# A nanobody against the small subunit of nitrite reductase

A proline sits in a loop just past the end of a strand on the target, the small subunit of NADH-dependent nitrite reductase from Mycobacteriaceae. The starting nanobody gathers several side chains around its ring. Nothing here is tested at the bench: structures and binding effects alike are predictions.

Target sequence: MTLLNDVKTWTTACRYDFLIPNRGVGVLLPDGAQAALFRLDDGTVHAVGNIDPFSGAAVMSRGIVGDRGGRATVQSPIKKQAFALDDGTCLDDPDHSLPVYETRITPDGEVQLAS

Starting nanobody: QVQLQESGGGLVMTGGSLRLSCAVSGRISSDYVMAWFRQAPGKEREFVSGMFLEDGSTYSADSVKDRFTISRDKTKNTVYLQMNSLKPEDTAVYYCAAGRLNYGRYEGSVDNYDYWGQGTQVTVSS

A model of the two together, with the target as the first chain:
């Protein structure tokens, strides 16, 4: 029996051109975690946990993208709390956060997330 | 602080093979992408093949993916492009490029690469 290593694993989520700016996509990772993936107006991509910690629902991919103080955010569609996309911190309640997943874009145009 | 030098270009007959080399000097960390681009006269520079140094994953343009293979010799700090079944359409100046991982678009955009070699000519004759 081979145990799973803690080595970083890159999972292909979708084509970069599939992403609509400021709209999220849900991504199921190999370990069963759900991520919310966003493309911003500046072309960068960000991935956070899809579970809204205030509601328990997997809804962050349907959140509203915004900006607070120069930081890109996603606001829960249910509870209004905004989370910074760069580190997952809830800006309205520092006791909560979303996990953050590293992202990259392959030279041939696929978006990948690390888990 | 990173310098790239291509070699191995030349004249080859249709159906032939050629291996390009890209010698890397300076510090390259695992968060870099290495890629080959090419530019034919009068055309824009286009993506050919690339490799993430972190995990060795490789990616190639559809037009070459069955014929060209990017590889790396870590001990020599050198990246290669093995080109097989060459066609006249492959005639171009081939460039080695390096860029750090970023969250921007990598759909063959030259703007995502910070370091470039001077290029090596590949000419495929019929």
């Amino acid at each position: 029996m081979t145990l799973l290593n803690d080595v970083k694993t890159w999972t292909t989520a979708c084509r970069y051109d599939f992403l609509i700016p400021n709209r999220g996509v849900g991504v199921l990772l190999p370990d069963g975690a759900q991520a919310a993936l966003f493309r911003l107006d500046d072309g960068t991509v960000h991935a956070v946990g899809n579970i809204d910690p205030f509601s328990g629902a997997a809804v962050m991919s349907r959140g509203i993208v915004g900006d607070r103080g120069g930081r890109a955010t996603v606001q829960s569609p249910i509870k209004k709390q905004a989370f910074a996309l760069d580190d997952g911190t809830c800006l309205d309640d520092p006791d909560h956060s979303l996990p953050v997943y590293e992202t990259r874009i392959t030279p041939d145009g696929e978006v990948q997330l690390a888990s | 602080q990173v310098q790239l030098q291509e070699s191995g270009g030349g004249l080859v007959m249709t159906g032939g093979s050629l291996r390009l080399s890209c010698a890397v000097s300076g510090r390259i960390s695992s968060d870099y992408v290495m890629a080959w681009f090419r530019q034919a006269p009068g055309k824009e520079r286009e993506f050919v093949s690339g490799m993430f140094l972190e995990d060795g994953s490789t990616y190639s343009a559809d037009s070459v993916k069955d014929r060209f293979t990017i590889s790396r010799d870590k001990t020599k700090n050198t990246v290669y492009l093995q080109m097989n079944s060459l066609k006249p359409e492959d005639t171009a100046v081939y460039y080695c490029a390096a860029g750090r991982l970023n969250y921007g678009r990598y759909e063959g955009s030259v703007d995502n690469y910070d370091y470039w070699g001077q290029g090596t000519q590949v000419t495929v004759s019929s």

Numbering is sequential along each chain, not by an antibody scheme. The proline is target Pro107, contacted by binder Val33, Phe47, Phe52 and Tyr59. Nearby, binder Glu54 and Asp55 form salt bridges with target Lys8 and Arg104, respectively. Each trial mutates the working design, the best binder so far.

## CDR3 and its neighbors along the target strand

Trial 1 is L101E, at a CDR3 leucine that grazes target Arg104. Computationally, the mutant binds more favorably than the start and becomes the working design. The pose shifts, and Glu101 lies against Arg104 and forms a backbone hydrogen bond with target Ile105. Binder Tyr113 gains a hydrogen bond to the target Pro107 backbone. A polar side chain probably suits these charged surroundings, even with target Glu102 nearby.

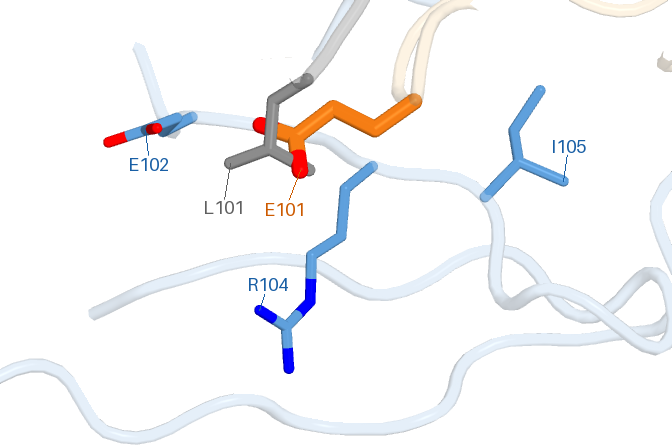
L101E beside target Glu102, Arg104 and Ile105, with the old side chain gray, the new one orange and target residues blue. Throughout, dashed lines are the polar contacts of just the one model drawn; some don't hold up in repeat predictions, and the text doesn't count them.

Trial 2, E107L, replaces a CDR3 glutamate with no lasting target contact. The predicted consequence for complex formation is a large loss, and the mutation is dropped. No reliable pose emerges, and the contacts do not explain why.

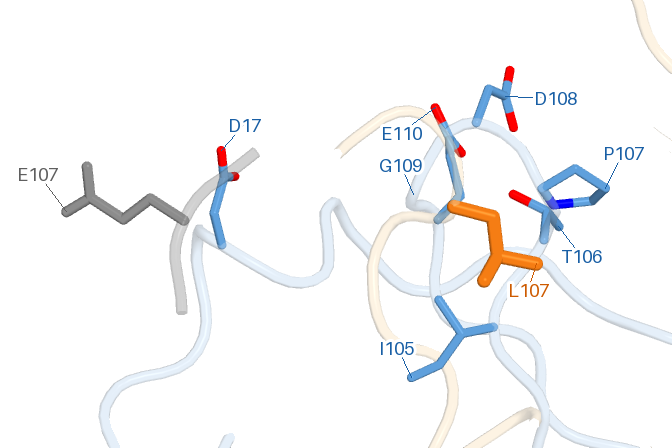
E107L overlaid on the earlier pose, near target Asp17 and Ile105 through Glu110.

Trial 3 combines G50D, Y59N and Y106W. In CDR2, Gly50 brushes target Pro107, while Tyr59 covers target Thr106 and Pro107 and hydrogen-bonds to Gln112. In CDR3, Tyr106 lightly touches target Tyr16 and Arg39. The expected effect on affinity is strongly detrimental, so the set is discarded. The complex cannot be placed with confidence, and no single mutation can be blamed.

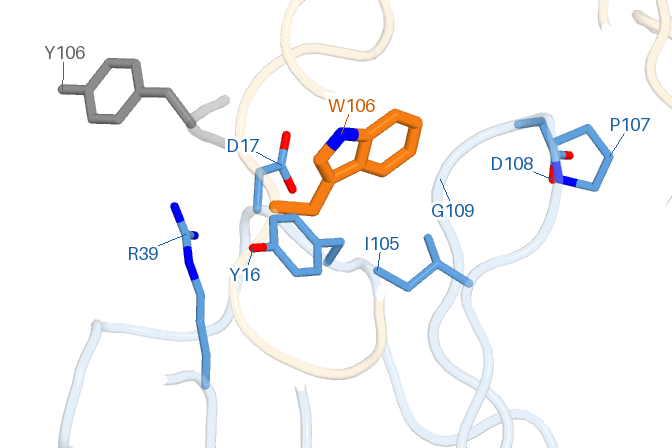
Y106W overlaid on the earlier pose, near target Tyr16, Arg39 and Ile105.

Trial 4 is G99R, at a CDR3 glycine with no steady contact. The modelled binder compares far more favorably than the working design and replaces it. Arg99 rests on target Ile105 and hydrogen-bonds to the backbone of Ile105 and Thr106. Its length and hydrogen-bond donors apparently let it reach exposed backbone that glycine cannot.

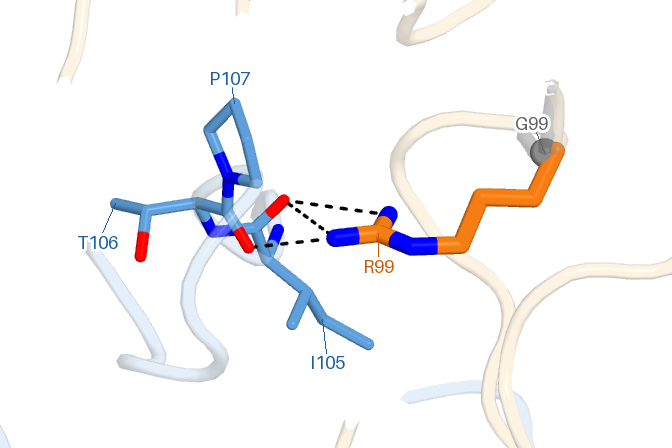
G99R with target Ile105, Thr106 and Pro107.

Trial 5 joins V33I, R99G and Y106P. Val33 in CDR1 contacts target Pro107, Arg99 holds the target backbone, and Tyr106 skims target Arg39. The computed result is a large loss, and none is kept. In a shifted pose, Ile33 still meets Pro107 and binder Pro106 contacts target Tyr16 and Ile105, but the Arg99 bonds vanish. Given trial 4, their removal probably contributes, though it is not isolated here.

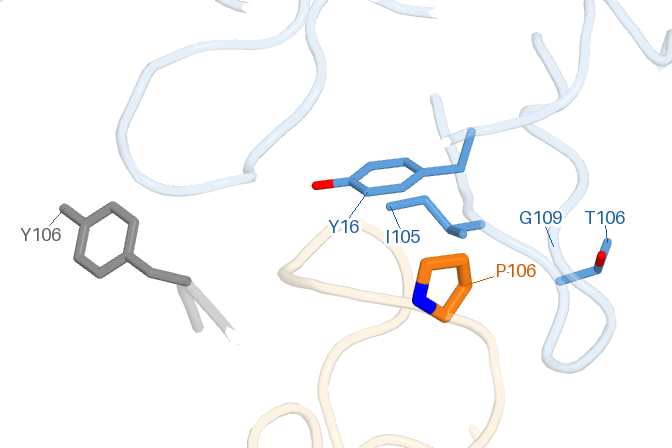
Y106P near target Tyr16 and Ile105, with the old binder laid onto the new pose.

## Around the Pro107 loop

Trial 6, Y113I, changes the CDR3 tyrosine that lies on target Pro107 and bonds to its backbone. The predicted effect on affinity is detrimental, so tyrosine stays. Ile113 makes no steady contact, and binder Asn102 loses hydrogen bonds to target Val45 and Thr103. A short, branched side chain seems unable to reach the proline as an aromatic ring does.

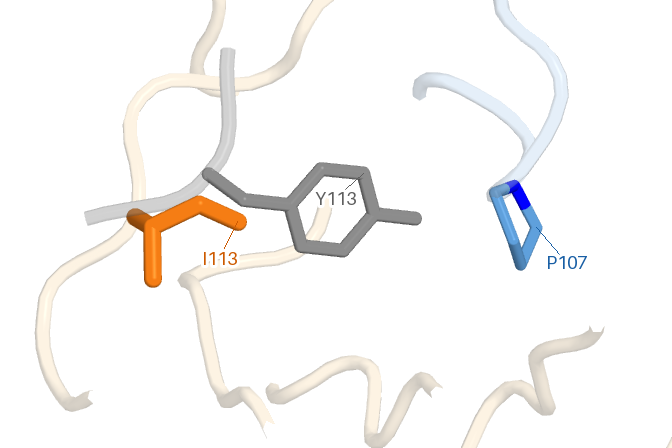
Y113I beside target Pro107.

Trial 7 makes Y103P, S109I and Y113W in CDR3. Tyr103 grazes target Asp42, Gly43 and Ile105, Ser109 grazes target Asp17 and Asp108, and Tyr113 holds Pro107. Computationally, this binder compares favorably, and all three mutations carry forward. Pro103 meets Ile105, Ile109 meets Asp108, and Trp113 covers Pro107 without the former hydrogen bond. Binder Glu101 also gains a salt bridge to target Arg104. Closer nonpolar packing may explain the gain, but this trial cannot divide the credit.

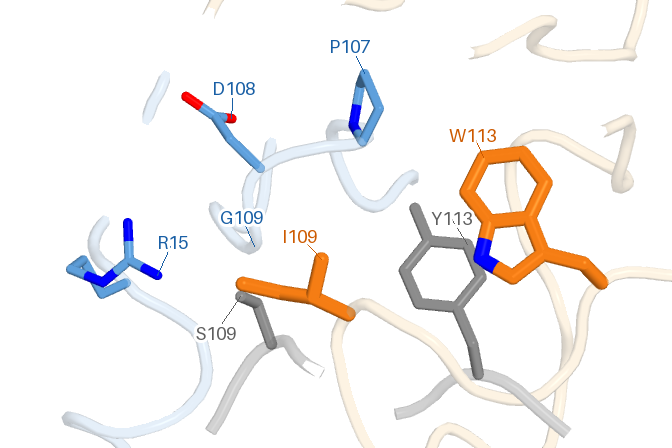
S109I and Y113W near target Arg15, Pro107, Asp108 and Gly109.

## The Arg104 side

Trial 8 is F52L, at a CDR2 phenylalanine spanning target Arg104 through Pro107. Complex formation is predicted to suffer, and Phe52 is retained. Leu52 keeps three of those neighbors but loses Ile105, and CDR3 gives up contacts with target Asp42, Gly43 and Thr103. Leucine probably fills this space less completely.

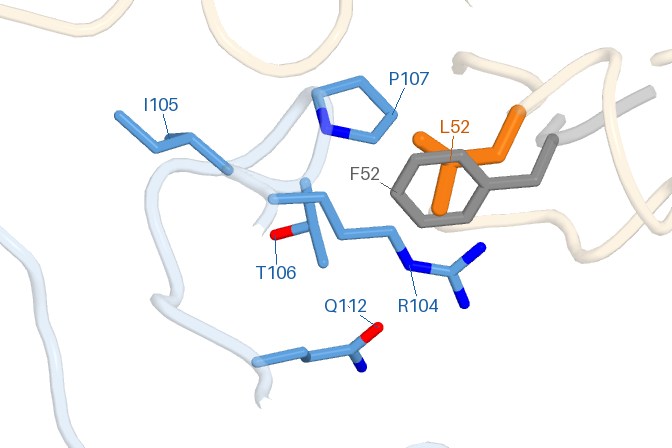
F52L against target Arg104 through Pro107, with Gln112 nearby.

Trial 9, E101K, reverses the charge of the glutamate that pairs with target Arg104 and bonds to the Ile105 backbone. Little effect on affinity is expected, and the working design stands. Lys101 keeps the Arg104 packing and the backbone bond, and forms a salt bridge with target Glu102, though it nears target Lys8. With both charges on offer, either sign can apparently find a partner.

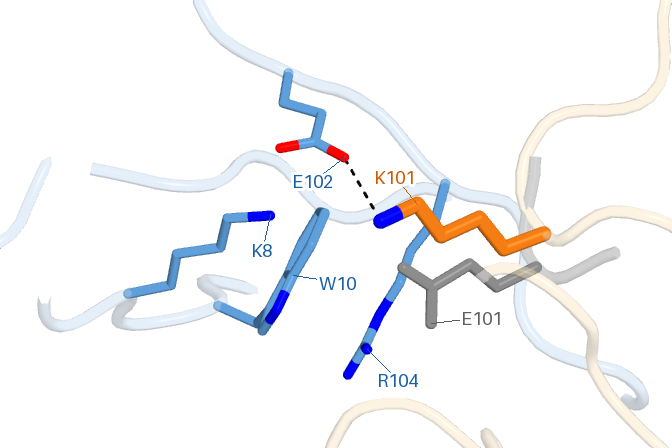
E101K among target Lys8, Trp10, Glu102 and Arg104.

Trial 10, E101L, returns that same Arg104-paired glutamate to leucine. The modelled binder compares far less favorably and is set aside. Leu101 preserves the packing and backbone bond but has no salt bridge, and CDR3 again loses contacts with target Asp42, Gly43 and Thr103. Together, the variants suggest that this position prefers a charged side chain to a purely hydrophobic one.

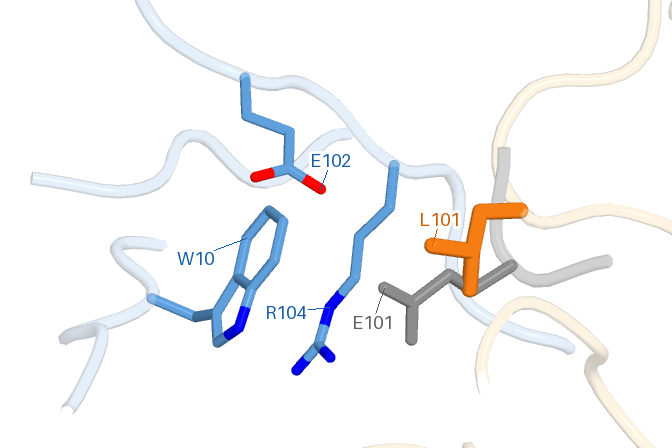
E101L among target Trp10, Glu102 and Arg104.

Trial 11, F52W, enlarges the ring lying across target Arg104 through Pro107. The predicted consequence is a large loss, so phenylalanine remains. Trp52 misses Ile105, and the salt bridges from binder Glu54 to target Lys8 and binder Asp55 to target Arg104 break. The extra bulk may displace its neighbors. With leucine also weaker in the model, the space seems fitted to phenylalanine.

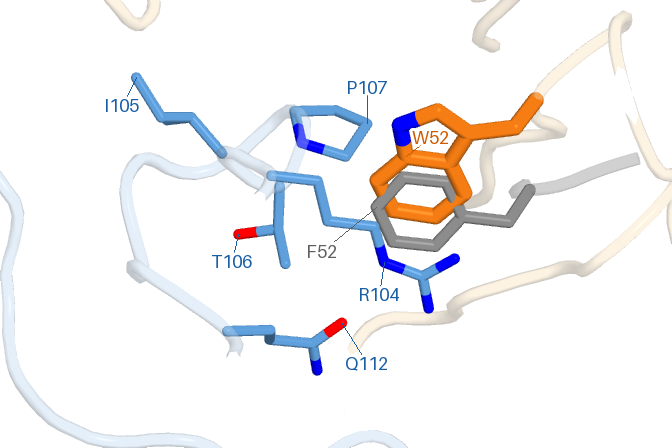
F52W against target Arg104 through Pro107, with Gln112 nearby.

## Either side of the Pro107 loop

Trial 12, I109S, restores serine where the binder's isoleucine leans on target Asp108. The expected effect on affinity is strongly detrimental, and Ile109 stays. Ser109 has no steady contact, binder Val33 leaves target Pro107, and binder Phe52 and Arg99 lose contacts with target Ile105. This single reversal supports a role for Ile109 in trial 7, perhaps in seating the binder against the loop.

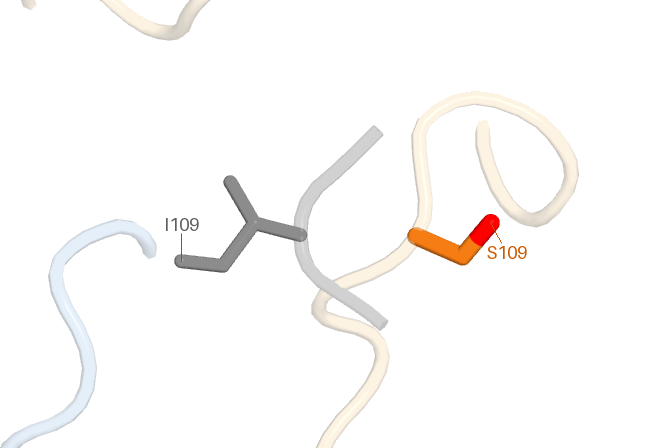
I109S, with the old binder laid onto the new pose.

Trial 13 combines G50F, S57L and R99L. Gly50 and Ser57 in CDR2 lightly touch target Pro107 and Arg104, respectively, while Arg99 bonds to the target backbone. Computationally, this binder fares far worse and is not kept. It has no dependable pose. Leucine cannot make arginine's side-chain hydrogen bonds, but the added bulk in CDR2 could also be responsible.

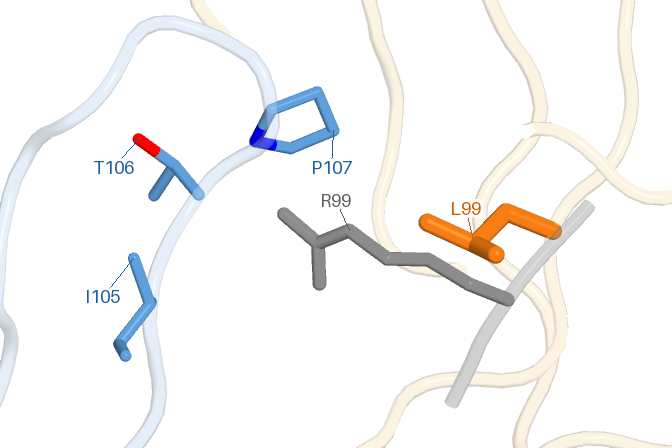
R99L beside target Ile105, Thr106 and Pro107.

Trial 14 is G50N alone, at the glycine next to target Pro107. The prediction is a large loss in complex formation, so glycine remains. Again no trustworthy pose appears. Every variant with a side chain here shares that result, suggesting that there is little room for one.

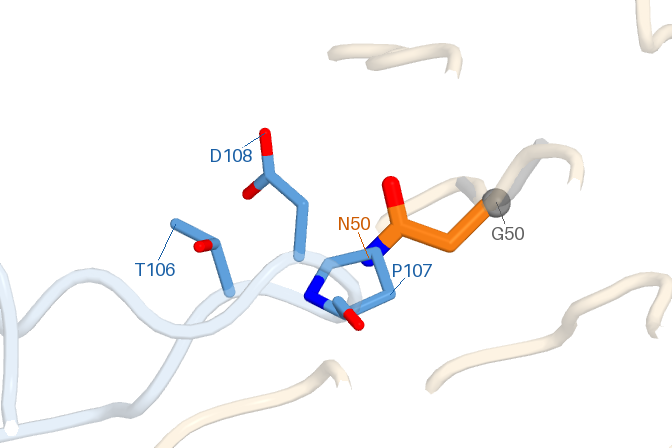
G50N overlaid on the earlier pose, near target Thr106, Pro107 and Asp108.

Trial 15, Y59W, replaces the tyrosine that covers target Thr106 through Asp108 and hydrogen-bonds to Gln112. The computed effect on affinity is detrimental, and the mutation is dropped. Trp59 touches Thr106, Pro107 and Gln112, but loses both the Asp108 contact and the hydrogen bond. Tyrosine's hydroxyl probably matters alongside its ring.

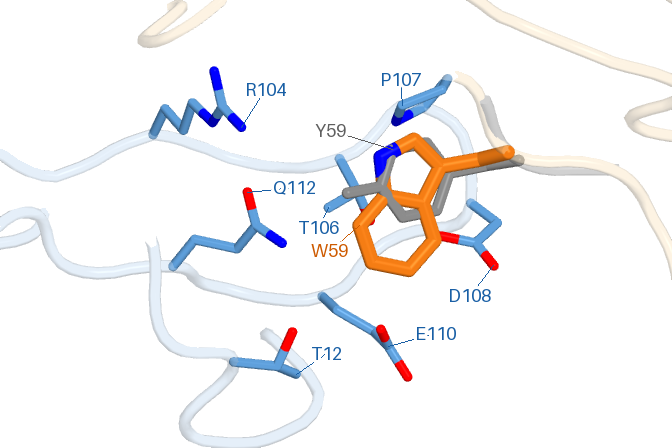
Y59W near target Thr106, Pro107, Asp108 and Gln112.

## The whole interface

The best design comes from trial 7 and carries G99R, L101E, Y103P, S109I and Y113W. It is predicted to bind far better than the start, with a confidently modelled interface.

Final nanobody: QVQLQESGGGLVMTGGSLRLSCAVSGRISSDYVMAWFRQAPGKEREFVSGMFLEDGSTYSADSVKDRFTISRDKTKNTVYLQMNSLKPEDTAVYYCAARRENPGRYEGIVDNWDYWGQGTQVTVSS

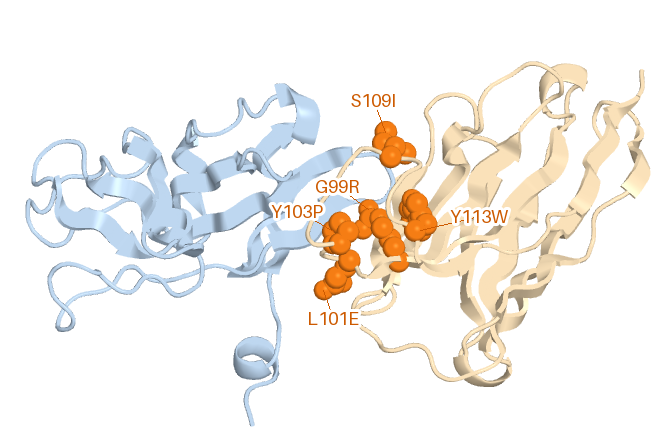
The final complex, with the target pale blue, the binder pale orange and the mutated side chains as orange spheres.

The predictions favor a binder that surrounds target Pro107 and hydrogen-bonds along the strand leading to it. On the binder, that means phenylalanine at 52, tyrosine at 59 and an aromatic ring at 113, alongside Val33 and Phe47. Arginine at 99 reaches the backbone of target Ile105 and Thr106, and isoleucine at 109 rests on target Asp108. Binder position 101 takes glutamate or lysine, while Glu54 and Asp55 supply acidic partners for target Lys8 and Arg104. Binder Pro103 fits against Ile105, though its own contribution is untested.

The predictions disfavor adding a side chain at binder position 50, resizing Phe52, enlarging Tyr59, shortening 99, 109 or 113, and placing leucine at 101 or 107.